# Nanobody substitutions against an actinomycete Rieske domain-containing protein

The site on this Rieske domain-containing protein from Actinomycetes posed a mixed chemical problem. Hydrophobic side chains on its strands lay among glycines, serines and charged residues, so a binder had to cover nonpolar surface while finding partners for polar groups, including those of the backbone. Every structure described here, and every gain, loss or lack of change, was estimated by computation rather than measured.

Target sequence: MEVRVGSVEDVRRDGCRTVDVNGRRVGVISVGEEFYAISDRCPHMGASMCAGSLSGTLVAAGPHEYVYGKAGRVIRCPWHGWEFDIESGRSLLEPKRVGLKTYRVTQQDGEVVLHV

Starting nanobody: EVQLLESGGGLVQPGGSLRLSCAASGFRFSFFAMSWVRQAPGKGPEWVSGISGDGRYTYYADSVKGRFTISRDNSKNTLYLQMNSLRAEDTAVYYCAKAAAGPEGLEYDYRGQGTLVTVSS

Folding the sequences together gives this model.
Amino acid sequence: MEVRVGSVEDVRRDGCRTVDVNGRRVGVISVGEEFYAISDRCPHMGASMCAGSLSGTLVAAGPHEYVYGKAGRVIRCPWHGWEFDIESGRSLLEPKRVGLKTYRVTQQDGEVVLHV
Amino acid sequence: EVQLLESGGGLVQPGGSLRLSCAASGFRFSFFAMSWVRQAPGKGPEWVSGISGDGRYTYYADSVKGRFTISRDNSKNTLYLQMNSLRAEDTAVYYCAKAAAGPEGLEYDYRGQGTLVTVSS
Repeated sequence: MEVRVGSVEDVRRDGCRTVDVNGRRVGVISVGEEFYAISDRCPHMGASMCAGSLSGTLVAAGPHEYVYGKAGRVIRCPWHGWEFDIESGRSLLEPKRVGLKTYRVTQQDGEVVLHV
Repeated sequence: EVQLLESGGGLVQPGGSLRLSCAASGFRFSFFAMSWVRQAPGKGPEWVSGISGDGRYTYYADSVKGRFTISRDNSKNTLYLQMNSLRAEDTAVYYCAKAAAGPEGLEYDYRGQGTLVTVSS
């Protein structure tokens, strides 16, 4: 099923758009020239993920070495700061236990299209 | 349209201080992570510092840690870099960047001409 989210320009300007799919909120995120879609409901307390913000995080670069990476690819919940990778949907802290469902997003004729 | 307008550069002696500003418009500033990137003459771009969209988390390259402070004012759509204890090797054009991801991880959207910082006796 295809859901039209909006124009590429509008989604890029907003950064994140919430779309309702049969009573479920899906957040469609713009990063650079790419789009990602995640559940908009934070698993902790149900906050809107689109009301949060993007960040990078420290990533391992070797034994006891960390560098700044994932710039703009981490979304942080607005209430309690839970962090998720926007591509995989997995929690940064507890990736095997906590995550956001992800969805496929395409661009078609200047429109952002969510596939559910 | 997206605009990033850097200012605050200049000529300063070693050990001096400067504060850079970046005025942002055309996008929802508080959603996006932001970075400062610098480019010295004849060299490739070097990431200097990053800050989360909400401003609560900051990150620094080892070469500037303890000397530079990134901040943002989301009510004014403005990013800042306070640079203290400046050294000759800090001489570069400084760019404000919207941290955007690409196929290889990090991709920055540089807008405007940047601001030149020259540290010289």

Residues are numbered sequentially along each chain, not by an antibody scheme, and all substitutions are in the binder.

In the starting model, binder Phe31 in CDR1 lay against target Gly15, Cys16, Ile29, Gly52, Ser53, Leu54 and Ile75. The backbones of binder Phe31 and Gly53 both hydrogen-bonded to that of target Leu54. Binder Arg28 bonded to the target backbone at Arg13, Asp14 and Cys50, while binder Trp47 and Tyr59 met target Tyr68. This design was the first running best.

1. With F31Y and Y59D, the modelled interface deteriorated sharply, and the binder could not be placed reliably. F31Y added a hydroxyl to a ring surrounded by largely nonpolar surface. Y59D put a carboxylate where a CDR2 ring had covered target Leu58 and Tyr68. Burying either polar group could be costly, but their effects were not separated.

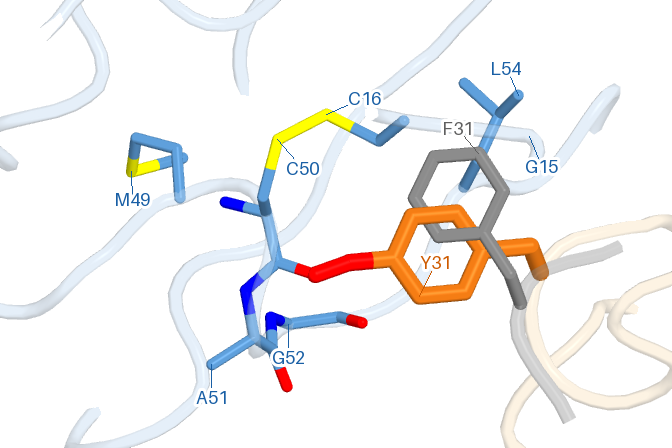
F31Y near target Gly15, Cys16 and Leu54, with the old side chain gray, the new one orange and target residues blue. Each close-up shows one of several predicted models, with close polar atoms joined by dashes; the text counts only contacts that most of the models share.

2. F32E, Y59M and A101Y caused a large deterioration and left the binding position uncertain. Binder Phe32 had rested on target Gly15 and Leu54, which offered glutamate no countercharge. Methionine lacked the flat face of binder Tyr59, and A101Y added bulk where CDR3 had only grazed target Ala71. Any of these could have contributed.

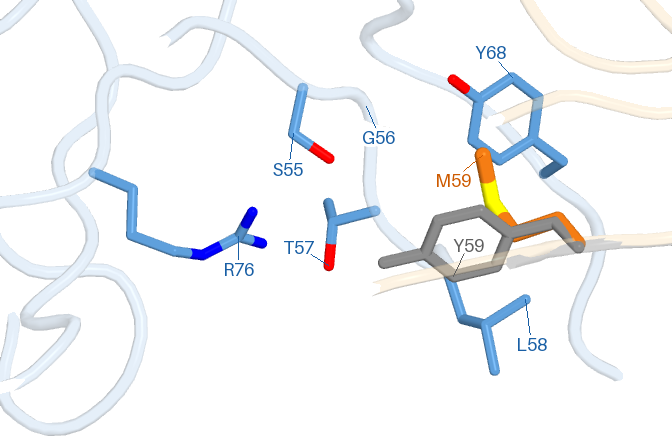
Y59M, overlaid on the earlier design's pose, with target Thr57, Leu58 and Tyr68.

3. A33F, L106G and Y108F left the modelled interface essentially unchanged. Binder Phe33 kept alanine's contact with target Ser55 and also reached target Tyr68, suggesting room for a ring but little benefit from it. Binder positions 106 and 108 had no persistent target contact before or after. The starting design remained the running best.

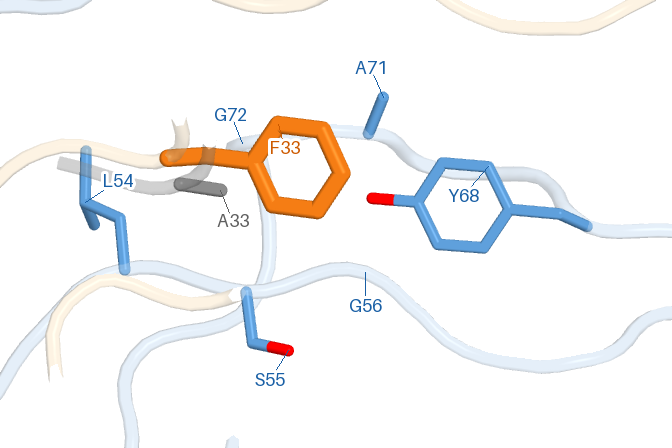
A33F beside target Ser55 and Tyr68.

4. The pair S52Y and Y59N made the modelled interface deteriorate severely, with no dependable placement of the binder. Binder Ser52 had sat at the edge of target Leu54, Ser55 and Arg76, where tyrosine may have been too large. Asparagine was probably a poor replacement for the ring covering target Leu58 and Tyr68.

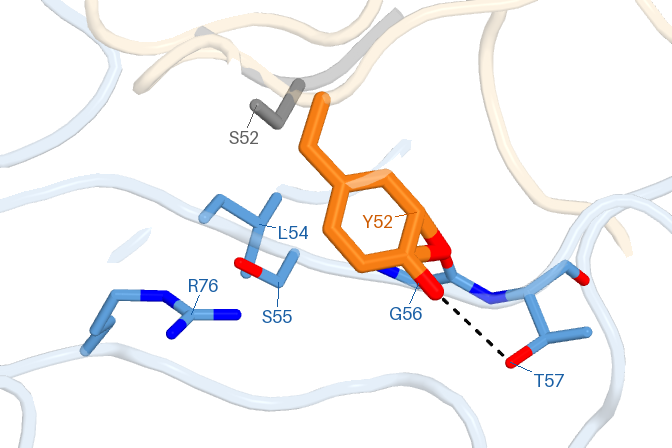
S52Y near target Leu54, Ser55 and Arg76.

5. After A33M and A99S, the modelled interface held level. Binder Met33 reached target Ala71 and Gly72 as well as Ser55, while binder Ser99 lost alanine's faint contact with the first two. Elsewhere, binder Asp54 formed a salt bridge with target Arg76, but binder Arg56 brought a like charge near that arginine, possibly offsetting the gain. Neither substitution was kept.

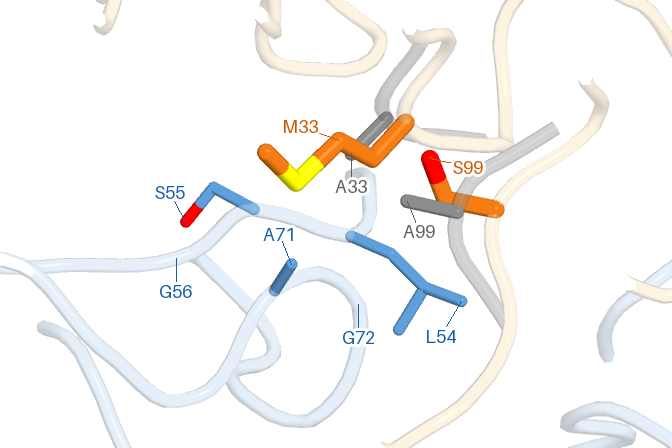
A33M and A99S with target Ser55, Ala71 and Gly72.

6. S30R and A99P improved the modelled interface, and both entered the running best. Binder Arg30, like the serine before it, only brushed target Ser53, whereas binder Pro99 settled against target Ala71. Binder Tyr59 gained contact with target Thr57, and binder Asp109 formed a salt bridge with target Arg12. Proline restricts the backbone and may have steadied CDR3, although it was not tested alone.

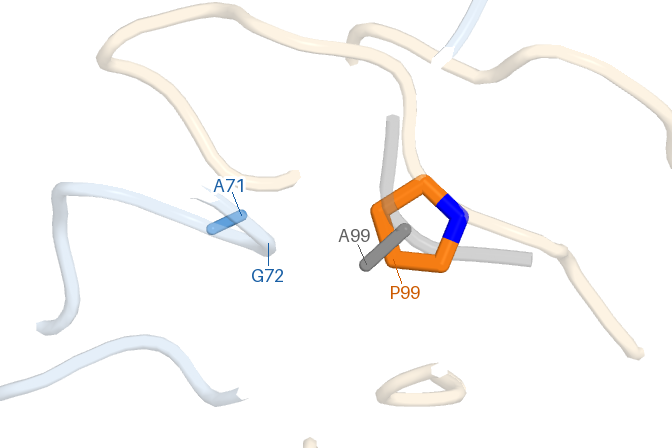
A99P beside target Ala71 and Gly72.

7. R28Y, P103W and G105W brought a steep deterioration, and no trustworthy arrangement of the complex emerged. Binder Arg28 had hydrogen-bonded to the backbone of target Asp14 and Cys50, a pattern that tyrosine's hydroxyl would struggle to reproduce. The tryptophans may also have crowded CDR3, which had only skimmed target Tyr68, Gly69 and Ala71 at those positions.

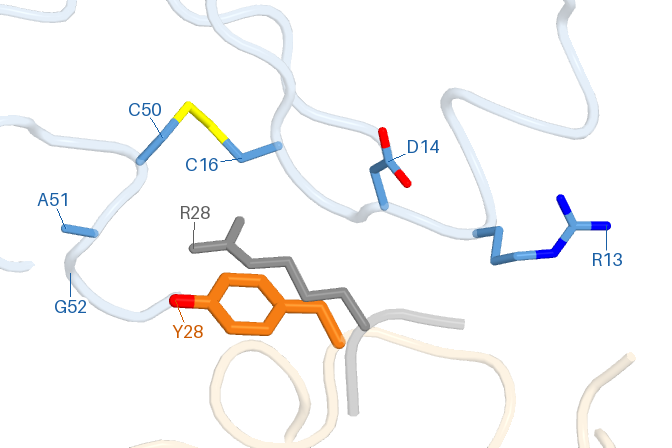
R28Y near target Arg13, Asp14 and Cys50.

8. With G53A, D54S and Y59T, the modelled interface deteriorated greatly, leaving the new contacts unresolved. Binder Gly53 and Asp54 had used their backbones to bond to target Leu54 and Ser53, and an added methyl could have distorted that turn. Threonine was probably too short to replace binder Tyr59, which by now bonded to the backbone of target Gly56 while covering Thr57, Leu58 and Tyr68.

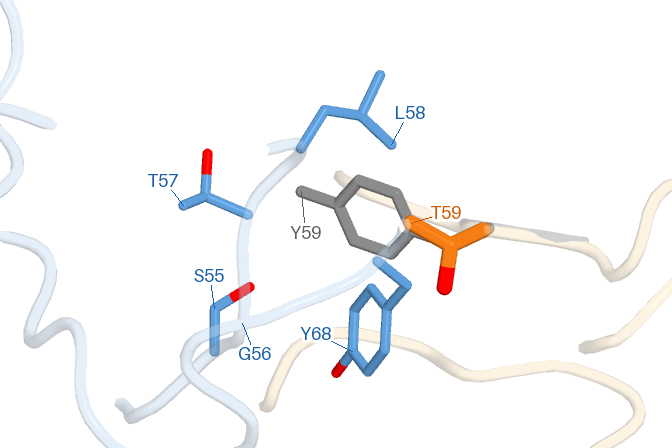
Y59T, overlaid on the earlier design's pose, with target Gly56, Leu58 and Tyr68.

9. A33W and G102I made the modelled interface deteriorate. Binder Trp33 touched target Leu54, Ser55 and Ala71, while binder Ile102 hardly reached the target. Binder Tyr57 shifted from target Arg76 to Gly56 and Thr57, binder Trp47 lost target Tyr68, and binder Tyr59 lost its bond to target Gly56. The large indole may have gained its contacts by displacing its neighbours.

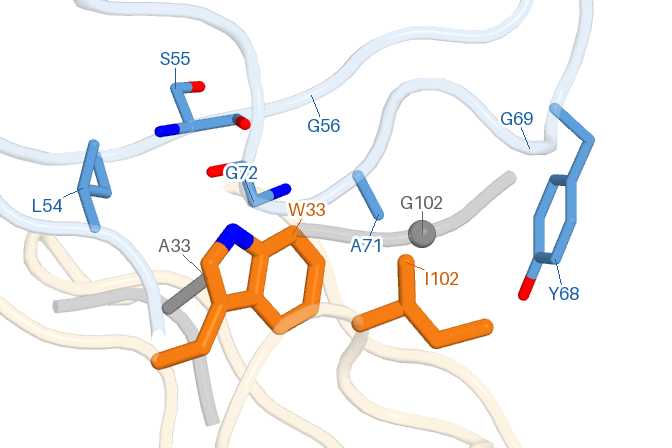
A33W and G102I with target Leu54, Ser55, Tyr68 and Ala71.

10. Combining R28Y with Y59N led to a large deterioration, and the binder's position became unreliable. The variant removed both the arginine bonded to target Asp14 and Cys50 and the ring spanning target Thr57, Leu58 and Tyr68. Each substitution had fared badly with other partners, but this pairing could not show which mattered more.

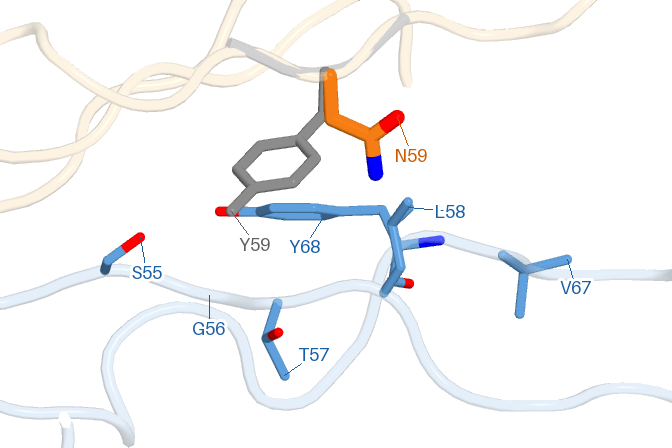
Y59N, overlaid on the earlier design's pose, with target Thr57, Leu58 and Tyr68.

11. Under Y57F and G102M, the modelled interface deteriorated. Binder Phe57 still lay against target Arg76, and binder Met102 made only glancing contact with target Lys70 and Arg73, so the local contacts explained little. As in variant 9, a bulky hydrophobic residue at binder position 102 coincided with loss of the bond from binder Tyr59 to target Gly56.

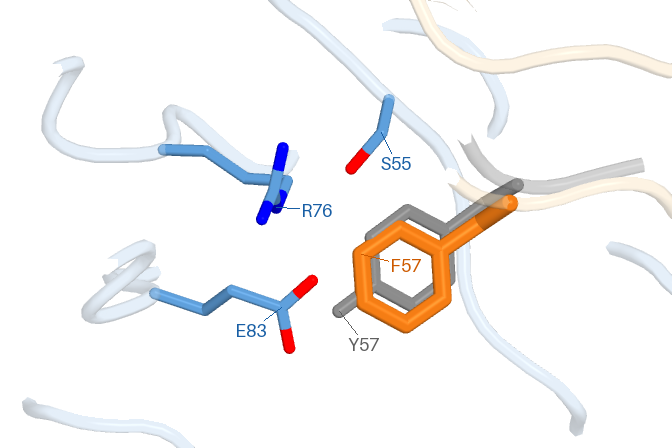
Y57F near target Ser55, Arg76 and Glu83.

12. F32H and L106G produced a severe deterioration, with no clear docking position. Binder Leu106 had made no lasting contact, and L106G had been tolerated in variant 3, so F32H was the likelier cause. Histidine is aromatic but smaller and more polar than phenylalanine, and may have suited target Gly15 and Leu54 poorly.

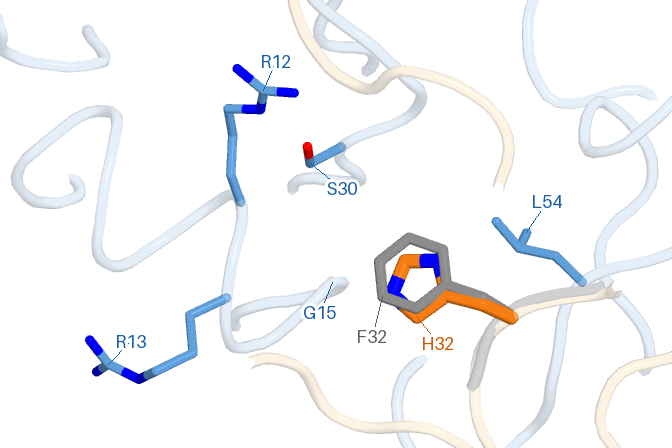
F32H, overlaid on the earlier design's pose, with target Gly15 and Leu54.

13. With Y57G and A100Y, the modelled interface improved greatly, and both were carried forward. Binder Tyr100 lay against target Val31 and Gly32, which alanine had scarcely reached. Binder Gly57 gave up tyrosine's contact with target Arg76, and binder Asp54 packed there instead. Binder Phe27 also gained target Arg13, and binder Ala101 gained target Lys70. Fuller CDR3 packing, a less crowded CDR2 or both could explain the gain.

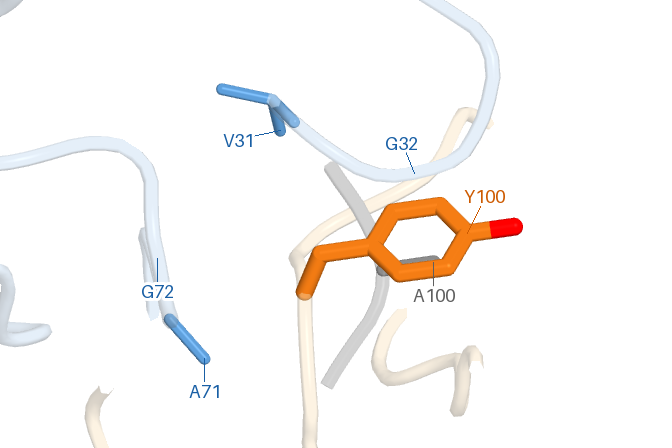
A100Y beside target Val31, Gly32 and Ala71.

14. G53N, Y59A and A101D made the modelled interface deteriorate sharply, and the complex could not be modelled with confidence. Y59A stripped away the ring and hydroxyl that had engaged target Gly56 through Leu58 and Tyr68. G53N added a side chain at the backbone bond to target Leu54. Binder Ala101 had fitted against target Lys70, Ala71 and Arg73 with backbone hydrogen bonds, a close fit that aspartate might have disturbed despite the nearby positive charges.

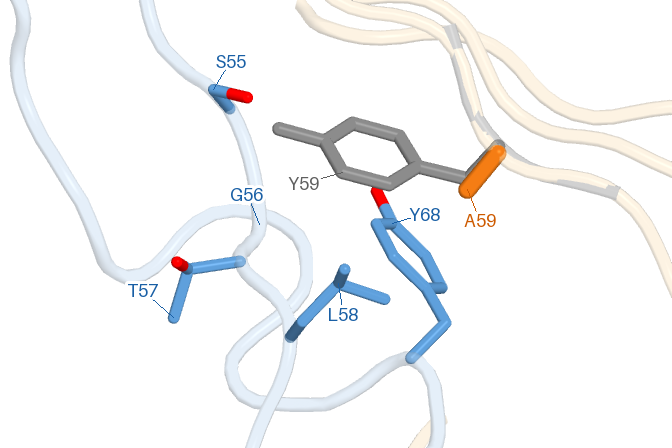
Y59A, overlaid on the earlier design's pose, with target Gly56, Leu58 and Tyr68.

15. P99G and Y100A made no appreciable difference and were not kept. Binder position 99 lost target Ala71, and position 100 moved onto it from target Val31 and Gly32. Binder Pro103 gained target Tyr68 and binder Asp109 bonded to the backbone of target Gly32, while binder Phe32, Ala33 and Ala101 lost packing. The result suggested that CDR3 could compensate by rearranging, and cautioned against crediting variant 13 to Tyr100 alone.

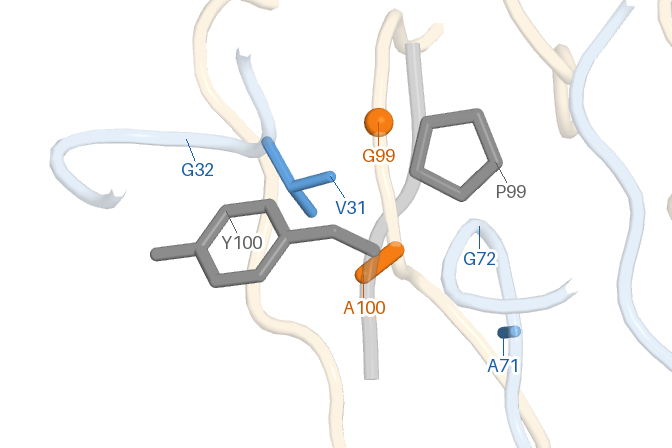
Y100A and P99G with target Val31, Gly32, Ala71 and Gly72.

16. G102S, P103K and L106H improved the modelled interface and joined the running best. Binder Ser102 met target Glu33, where glycine had had no regular partner. Binder Lys103 and His106 only grazed target Glu34 and Arg73, respectively. Binder Tyr100 gained packing and a hydrogen bond with target Glu33, and binder Pro99 reached target Gly72. In exchange, binder Ala101 left target Lys70 and Ala71, and binder Phe27 left target Arg13. The more polar CDR3 appeared to shift toward the target's acidic pair.

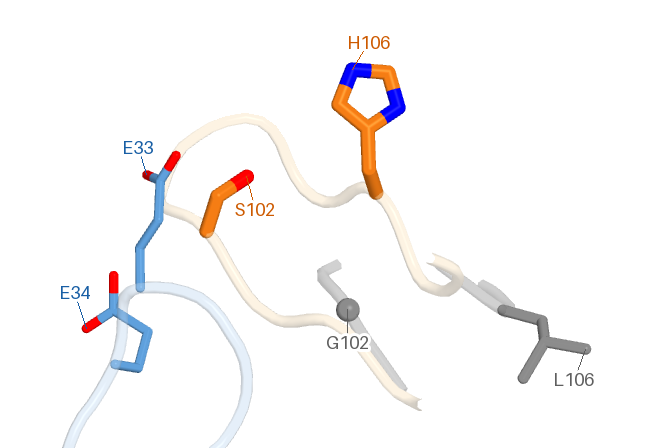
L106H and G102S near target Glu33 and Glu34, with the old binder overlaid on the new pose.

17. After R28A, S102R and Y108I, the modelled interface deteriorated greatly. Binder Ala28 kept the backbone bond to target Arg13 but lost arginine's bonds to target Asp14 and Cys50. Binder Arg102 did not retain serine's contact with target Glu33, despite its complementary charge, and binder Ile108 lost tyrosine's contact with target Ala71. Binder Ala101 also lost its hold on target Glu33 and Glu34, and binder Asp54 its packing against target Arg76, so no single cause stood out.

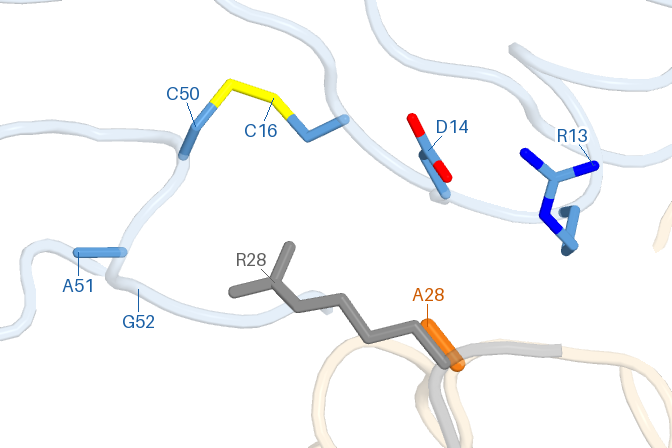
R28A near target Arg13, Asp14 and Cys50.

The overall best was variant 16, which carried S30R, Y57G, A99P, A100Y, G102S, P103K and L106H. Its modelled interface was greatly improved over the start and was predicted with confidence.

Final nanobody: EVQLLESGGGLVQPGGSLRLSCAASGFRFRFFAMSWVRQAPGKGPEWVSGISGDGRGTYYADSVKGRFTISRDNSKNTLYLQMNSLRAEDTAVYYCAKPYASKEGHEYDYRGQGTLVTVSS

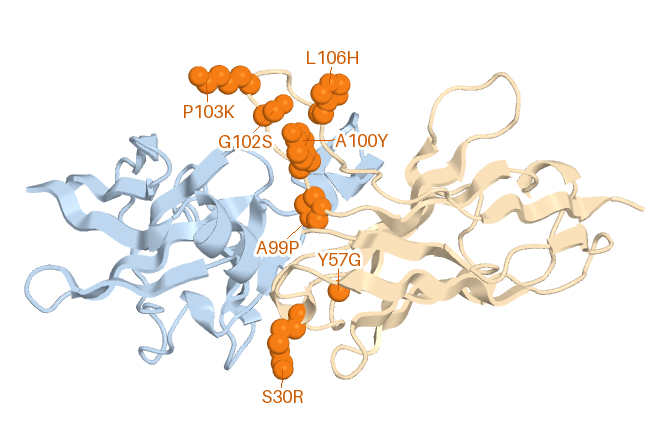
The final complex, with the target pale blue, the binder pale orange and side chains that differ from the start as orange spheres.

The predictions favored keeping an aromatic core supported by backbone hydrogen bonds. Binder Phe31 and Phe32 covered the patch around target Gly15 and Leu54, and binder Trp47 and Tyr59 met target Tyr68. Binder Arg28 supplied a long hydrogen-bond donor to the target backbone, binder Gly53 paired with target Leu54, and binder Asp54 formed a salt bridge with target Arg76. Every variant that altered binder position 28, 31, 32, 53 or 59 deteriorated greatly, although always alongside other substitutions.

Around that core, the predictions favored glycine at binder position 57 and a CDR3 fitted to target Val31 through Glu34, with small residues at 101 and 102 and polar ones at 103 and 106. Binder Pro99 and Tyr100 suited this arrangement, though they were replaceable as a pair in an earlier background. Binder position 33 tolerated phenylalanine or methionine without gain. On this evidence, the changes to avoid were tryptophan at 33, bulky side chains at 52 or 102, more polar replacements for Phe31 and Phe32, any side chain at 53, and loss of Arg28 or the Tyr59 ring.